Designing a nanobody against pseudoazurin

The chemical problem at this site on pseudoazurin, a bacterial copper protein, was its mixed surface. A loop, a strand and a helix brought nonpolar side chains close to charged groups and backbone atoms. A binder had to cover the greasy parts without leaving buried polar groups short of partners.

The target sequence was: MMSTDPNDPSVAMSFVPAFLKIEKGDTVIFEATQKGHNSATKKGMLPDGAKKWNGRINKSIEVTFDTDGTYGYFCVPHYSVGMVGLILVGDYSVNLEEARKVKQRGKAKKAFNALFEQADALK

The starting nanobody was: QVKLQESGGGLVQPGGSLRLSCASSVPILRFYFTGWYRQAPGKQRELVAGILLPYGPKYADSVKGRFTISRDDAKNTVFLQMNSLTTEDTAVYYCNAKDATIRKENDYWGQGTQVTVSS

This is the structural model for those sequences.
Amino acid sequence: MMSTDPNDPSVAMSFVPAFLKIEKGDTVIFEATQKGHNSATKKGMLPDGAKKWNGRINKSIEVTFDTDGTYGYFCVPHYSVGMVGLILVGDYSVNLEEARKVKQRGKAKKAFNALFEQADALK
Amino acid sequence: QVKLQESGGGLVQPGGSLRLSCASSVPILRFYFTGWYRQAPGKQRELVAGILLPYGPKYADSVKGRFTISRDDAKNTVFLQMNSLTTEDTAVYYCNAKDATIRKENDYWGQGTQVTVSS
Repeated sequence: MMSTDPNDPSVAMSFVPAFLKIEKGDTVIFEATQKGHNSATKKGMLPDGAKKWNGRINKSIEVTFDTDGTYGYFCVPHYSVGMVGLILVGDYSVNLEEARKVKQRGKAKKAFNALFEQADALK
Repeated sequence: QVKLQESGGGLVQPGGSLRLSCASSVPILRFYFTGWYRQAPGKQRELVAGILLPYGPKYADSVKGRFTISRDDAKNTVFLQMNSLTTEDTAVYYCNAKDATIRKENDYWGQGTQVTVSS
């Protein structure tokens, strides 16, 4: 879910939830619940063989995950304010460390670090 | 078999303070949301404060500036510091957590702890 909450700036530029663990074959809907957002795969943050996505601003998209791995994604216009997310699919360990090593900046770096901390806690 | 256990409720005079704790049987980093709801007699359950990772805390307007939610990830515990309490804060307070792993059960609740503000 992609949202802006005009009454709460702390969630104004956010994916809700930003962290998910799912199974191969599951579908995630990136719903355009508020204006100004999209969802796109972050370069280097997907397993080999997986199909990247880059949704249009204000358009909902569905993504079905047929490949195990760690998927990092972001809202293109709001990367700098930390609008990012992480989806773990099946045996996500296959590219977890490769995805973690992708260089991030600013608030997105802090947000991804928190998301990877969550990934490390799944055991 | 996720279990959430609240503690720290009780009877307090107006203007007083209480600190609620919610201990989790599993790492709280598993949850994309942890928070506190309350329900007063005859009212609907309402969100008091929550943490939606990786974002900062969110508060109901009625408690902003008086309540502070926090967490200790190493101790798998979420806290609610409640200051400047009034009789309107009297309720059962519930810990809630929402699991990032999508399966049958993703929404967990504690049993609740009573907070009573009375002169």

Numbering runs sequentially along each chain rather than following an antibody scheme. All structures and outcomes here came from computation, and none was measured.

At the start, the binder's CDR1 lay against the target's P17 and the helix bearing Q118, A121 and L122. CDR2 reached both that helix and the loop around S14 and V16, while CDR3 formed backbone hydrogen bonds with the target's K21. Each step was compared with the baseline, meaning the best design up to that point.

The first step, I28->V in CDR1, was predicted to be harmless, scoring about level with the baseline. Neither residue kept a lasting contact with the target, so trimming one methyl group changed little. The baseline kept I28.

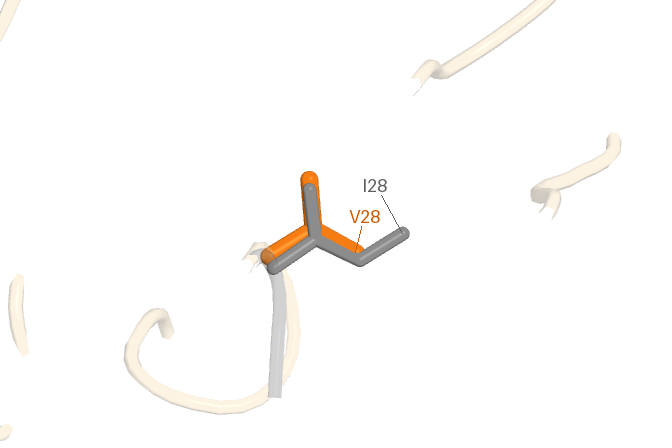
I28->V, with the old side chain gray and the new one orange; target residues are blue in these close-ups, but none is near enough to appear here. The close-ups each come from a single predicted structure, whose polar contacts are dashed; the discussion ignores those that don't recur across predictions.

Next, P54->L with P57->I in CDR2 scored far below the baseline. P54 had rested against the target's helical A111 and L115, while P57 only grazed S10. The variant had no reliable placement on the target. Proline restricts the backbone, so losing both may have loosened the loop, but their effects could not be separated.

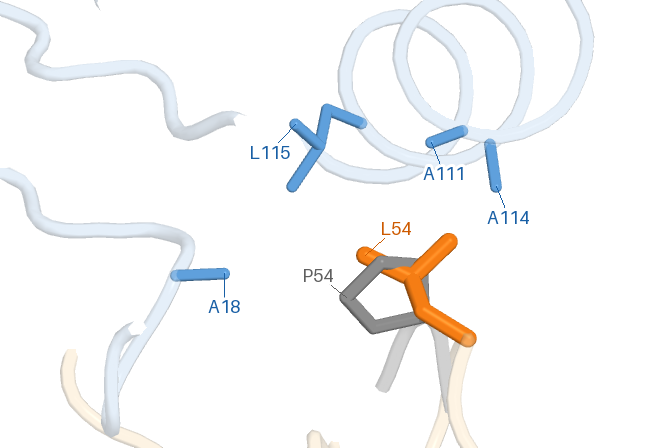
P54->L beside the target's A18, A111, A114 and L115.

Y32->Q in CDR1, together with P57->D, underperformed badly in silico. Y32 had covered the target's P17, and the variant's binding mode was uncertain. Aromatic rings stack well on proline, which glutamine would imitate poorly, although the aspartate at 57 could also have been responsible.

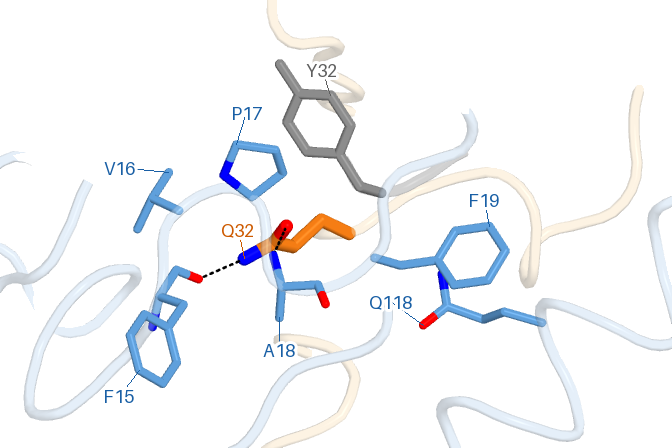
Y32->Q near the target's V16, P17, F19 and Q118.

K104->R in CDR3 outperformed the baseline in silico and was carried forward. Neither side chain held on to the target, and the gains appeared elsewhere. The binder's neighboring R103 now lay against the target's E23 and formed a salt bridge with D26, while Y55 added a hydrogen bond to the backbone of the target's V84. Since the positive charge at 104 was conserved, the effect was probably indirect, perhaps through the way CDR3 settled.

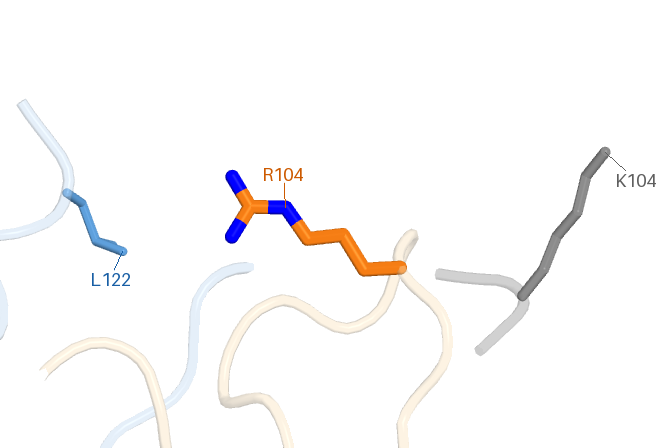
K104->R near the target's L122, with the old binder superimposed on the new pose.

R30->I in CDR1 plus E105->I in CDR3 was computed to be strongly unfavorable. R30 had only brushed the target's L122, and E105 had no regular partner on the target, yet the variant could not be placed with confidence. Such light contacts did not explain so large a loss, and the pair was dropped.

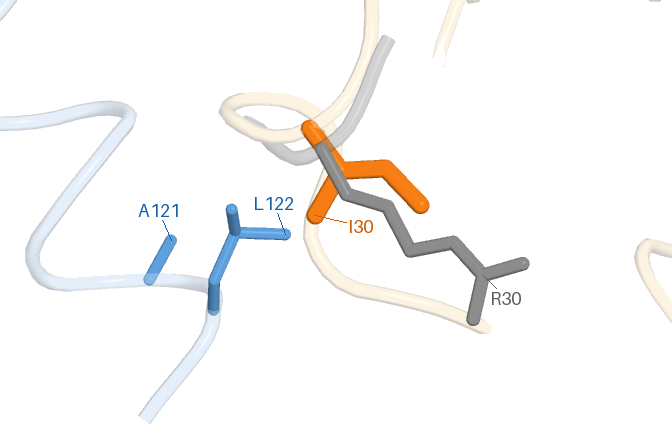
R30->I beside the target's A121 and L122.

Y55->Q in CDR2 with I102->W in CDR3 scored below the baseline. Y55 had lain against the target's S14 and A18 and hydrogen-bonded to the backbone of F15 and V84. Glutamine touched and hydrogen-bonded to S14 but gave up the rest. W102 kept isoleucine's contact with the target's L20 and its backbone bond to K21, but lost I22, and the salt bridge from R103 to D26 disappeared. Either substitution could have accounted for the decline.

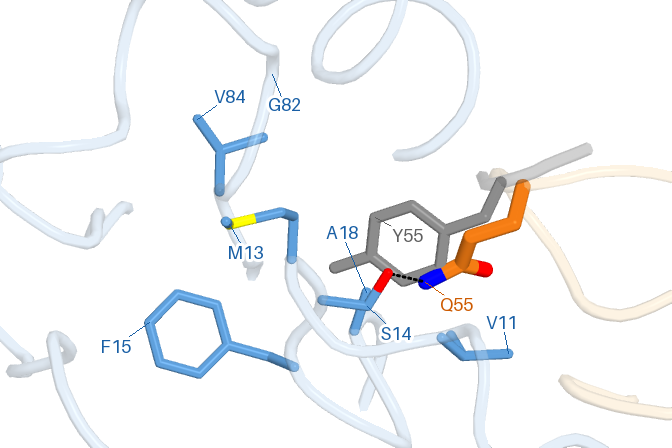
Y55->Q among the target's S14, F15, A18 and V84.

I28->V, repeated on the baseline carrying R104, was predicted to be harmful. Again neither residue engaged the target, so the contacts offered no explanation. A substitution that was neutral in one background was not necessarily neutral in another, and I28 stayed.

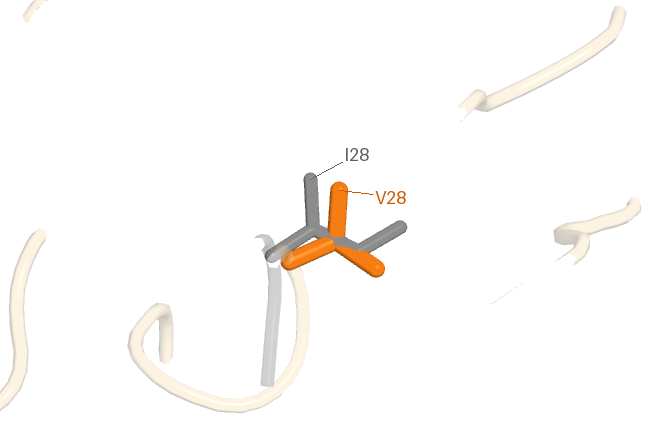
I28->V, with no target residue close enough to be drawn.

Y32->E combined with L52->F in CDR2 fell far below the baseline. The original residues had covered adjacent target positions, Y32 on P17 and L52 on V16, and no dependable complex emerged without them. A carboxylate would be costly to bury against proline, and phenylalanine might have crowded the space leucine filled. Both explanations remained untested.

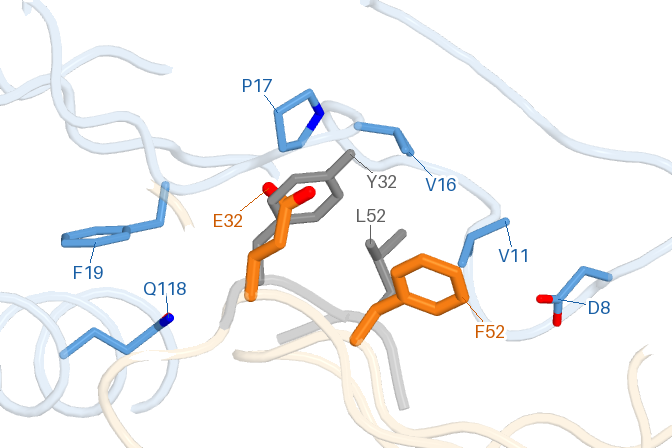
Y32->E and L52->F near the target's V11, V16, P17 and F19.

Y32->I on its own was predicted to be very harmful. With the ring over the target's P17 gone, the model no longer settled on a clear binding mode. This step isolated position 32 and showed that a nonpolar replacement was not automatically enough. The likely requirement was tyrosine's flat aromatic face or its reach, both of which isoleucine lacks.

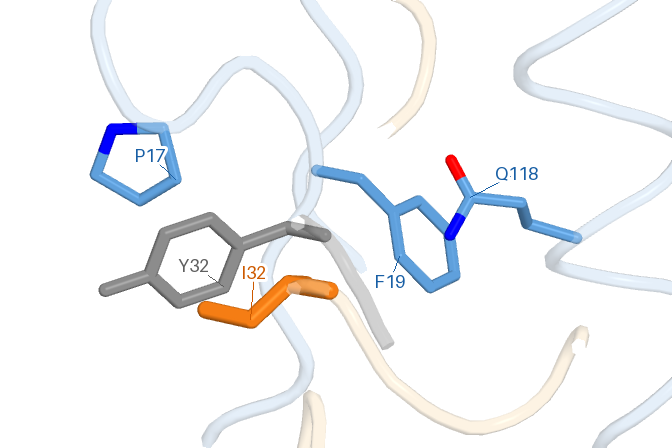
Y32->I near the target's P17, F19 and Q118.

Pairing Y32->V with P54->Y also underperformed by a wide margin in silico. Y32 had met the target's P17 and P54 its A111 and L115, whereas the variant's position was uncertain. Valine is smaller still than isoleucine, and tyrosine is much bulkier than proline. The result fitted a need for Y32 but said little about position 54 separately.

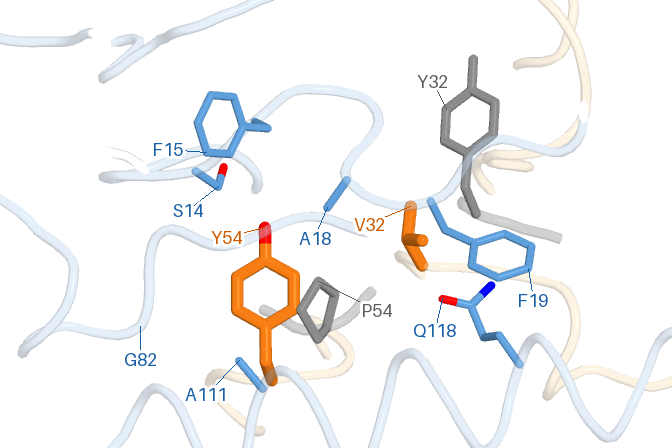
P54->Y and Y32->V near the target's A18, F19, A111 and Q118.

F31->R in CDR1 was computed to be highly unfavorable. F31 had made a backbone hydrogen bond to the target's Q118, while R31 lay against P17 in a different overall pose. Arginine has the same backbone groups, so the phenyl ring may have been supporting the loop shape that presented them to Q118.

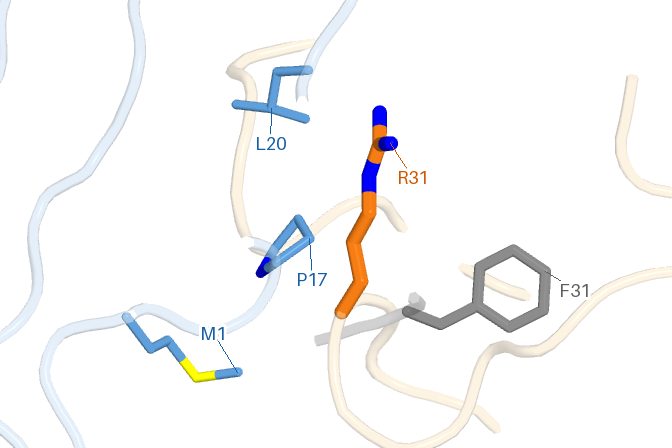
F31->R near the target's M1, P17 and L20, with the old binder superimposed on the new pose.

L53->Q in CDR2 scored far below the baseline. Both side chains sat against the target's Q118, so the contacts alone did not account for the drop. One possibility was that leucine shielded the area around Q118, where an amide of similar size would lose water without gaining a good hydrogen bond. A polar target residue did not necessarily call for a polar partner.

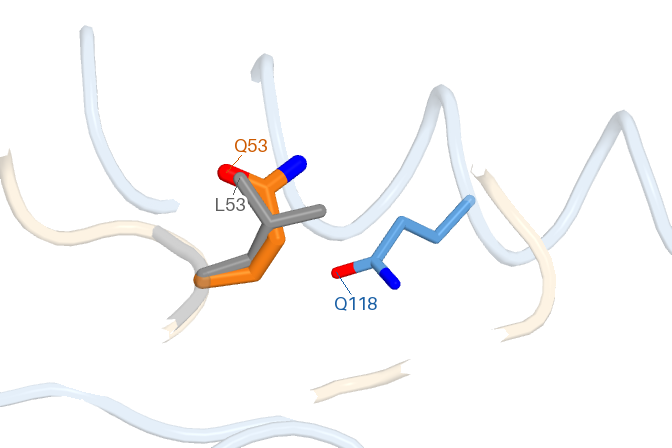
L53->Q beside the target's Q118.

I102->V with E105->I, both in CDR3, outperformed the baseline in silico and replaced it. I102 had touched the target's L20 and I22 and bonded to the backbone of K21. V102 only skimmed K21, and R103 now made a backbone bond there. I105 reached the target's P17, which glutamate had not. The binder's A100 traded F19 for P17 and L20, and L52 gained V11.

CDR3 thus appeared to have shifted to put more nonpolar surface over P17, though neither substitution could be credited alone. E105->I had also been part of the unfavorable pair with R30->I, which suggested either that R30 mattered or that I105 needed valine at 102.

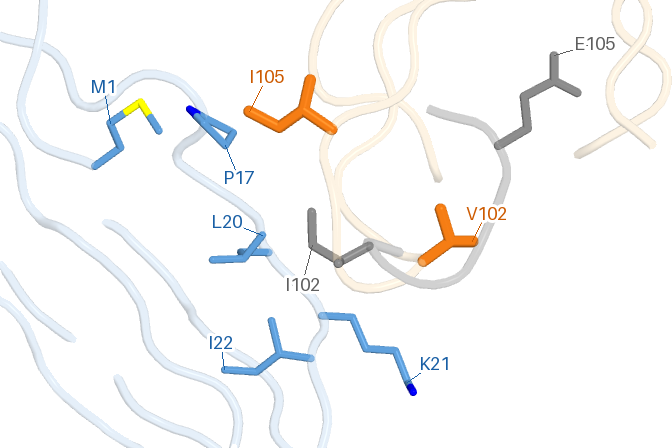
I102->V and E105->I near the target's P17, L20, K21 and I22.

R30->P with Y55->R underperformed the new baseline in silico. P30 kept contact with the target's L122 and added A121. Y55 had been lying against V11 and S14 and bonding to the backbone of F15, whereas R55 hydrogen-bonded to S14 and the backbone of M13 and V81. The binder's I105 also lost P17. The new hydrogen bonds may not have made up for the lost packing, but the proline could equally have strained CDR1.

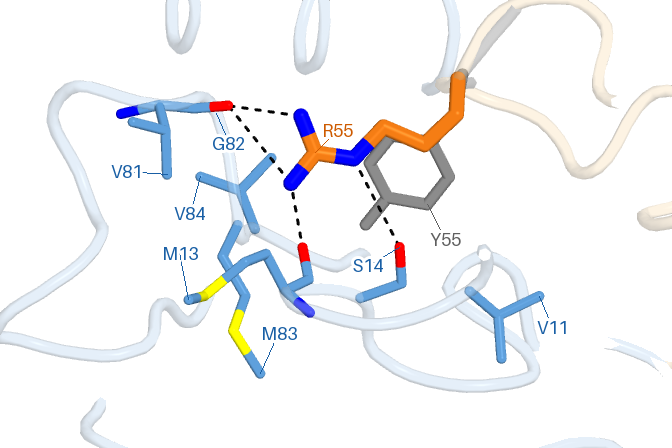
Y55->R among the target's V11, M13, S14 and V81.

V102->G was predicted to be severely harmful. Valine's light touch on the target's K21 vanished, and the losses spread: A100 left the target's P17 and L20, and R30 left L122. Glycine gives the backbone much more freedom, so valine had probably been helping to hold CDR3 in shape.

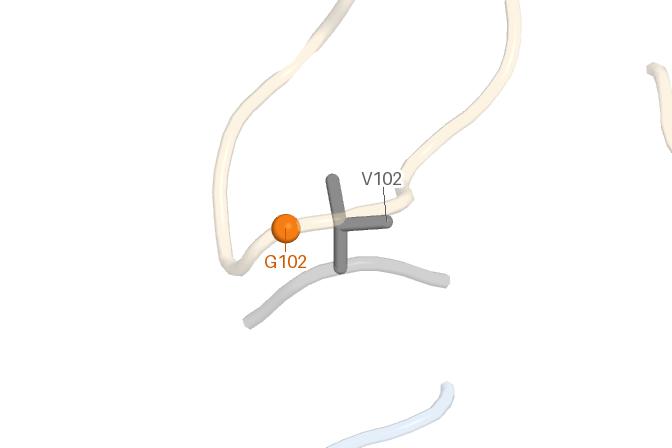
V102->G, with no target residue near enough to be shown.

The bulkier V102->Y likewise scored far below the baseline. Tyrosine found no stable partner in place of K21. R30 lost the target's L122, A100 lost L20, and F31 lost its backbone bond to Q118. Together with the glycine result, this suggested that the loop favored a compact, beta-branched residue here, even though that residue made little contact itself.

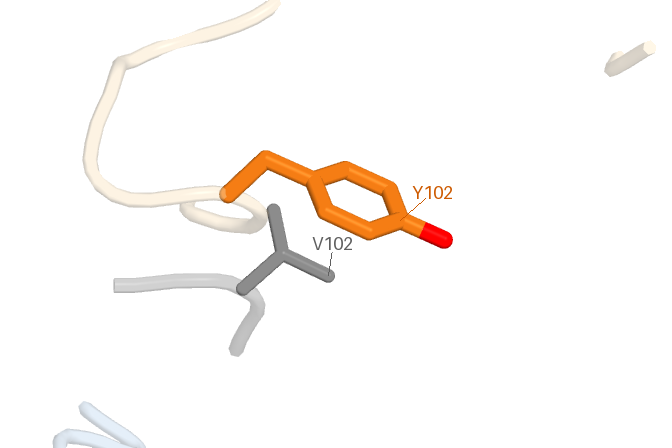
V102->Y, with no target residue within drawing range.

L53->F together with Y55->E was computed to be strongly unfavorable. L53 had leaned on the target's Q118 and Y55 had engaged V11, S14 and F15, but the variant gave no trustworthy pose. Glutamate cannot donate a hydrogen bond to a backbone carbonyl, and phenylalanine may have been too large beside the helix. The blame could not be divided.

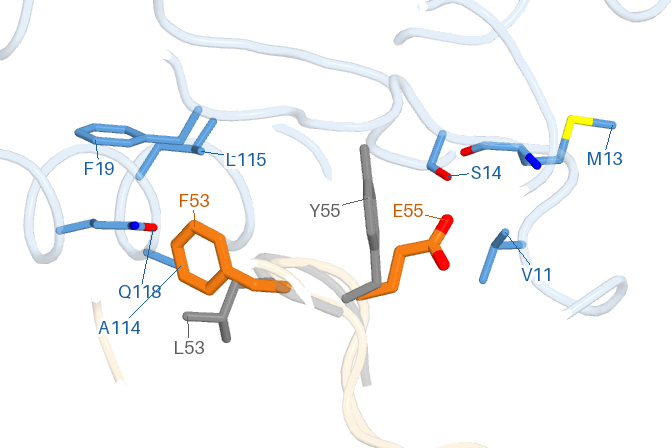
Y55->E and L53->F near the target's V11, S14, L115 and Q118.

L29->R in CDR1 with Y55->N underperformed heavily in silico. L29 had touched the target's A121 and made a backbone hydrogen bond to Q118, while Y55 had held the loop around S14. The variant's placement was again unresolved. Arginine would put a charge beside a small nonpolar residue, and asparagine lacks tyrosine's ring and reach, so either could have contributed.

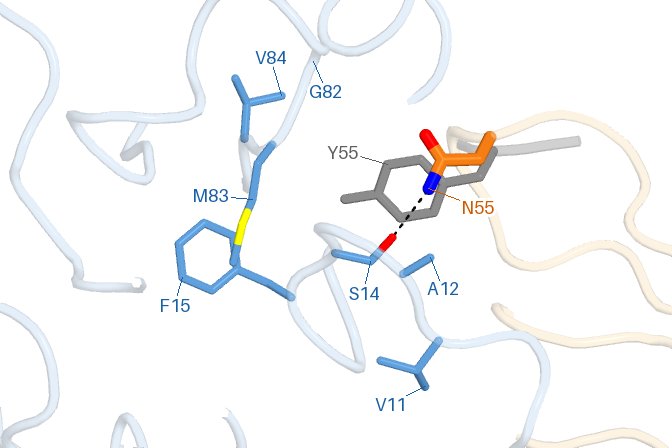
Y55->N near the target's V11, S14, F15 and V84.

The best design overall carried I102->V, K104->R and E105->I, all in CDR3. It scored far above the starting nanobody, although its predicted interface was only moderately confident.

Its sequence was: QVKLQESGGGLVQPGGSLRLSCASSVPILRFYFTGWYRQAPGKQRELVAGILLPYGPKYADSVKGRFTISRDDAKNTVFLQMNSLTTEDTAVYYCNAKDATVRRINDYWGQGTQVTVSS

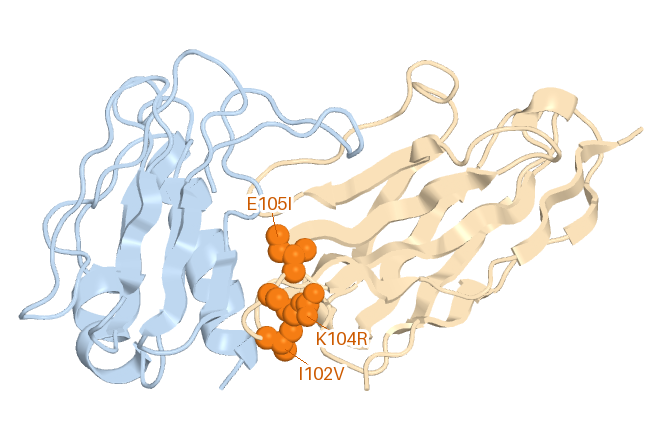
The whole final complex, with the target pale blue, the binder pale orange and the side chains that differ from the start as orange spheres.

The predictions favored nonpolar cover for the target's P17, supplied by aromatic Y32 along with A100 and I105. At the target's helix, they favored leucine at 53 against Q118 and phenylalanine at 31, whose backbone bonded to Q118 as did that of L29. They were also consistent with keeping R30 by L122, P54 on A111 and L115, L52 on V11 and V16, and Y55 by S14 and F15, although these positions, like 29, were only changed in pairs.

Along the target's strand, the favored arrangement had A100 and R103 bonding to the backbone of K21, with R103 also forming a salt bridge to D26. A compact branched residue at 102 and arginine at 104 seemed to help indirectly. The predictions argued against replacing the rings at 31 and 32, making 53 polar, or putting glycine or a large aromatic at 102. Every pair that exchanged Y55 for a polar or charged residue also scored lower.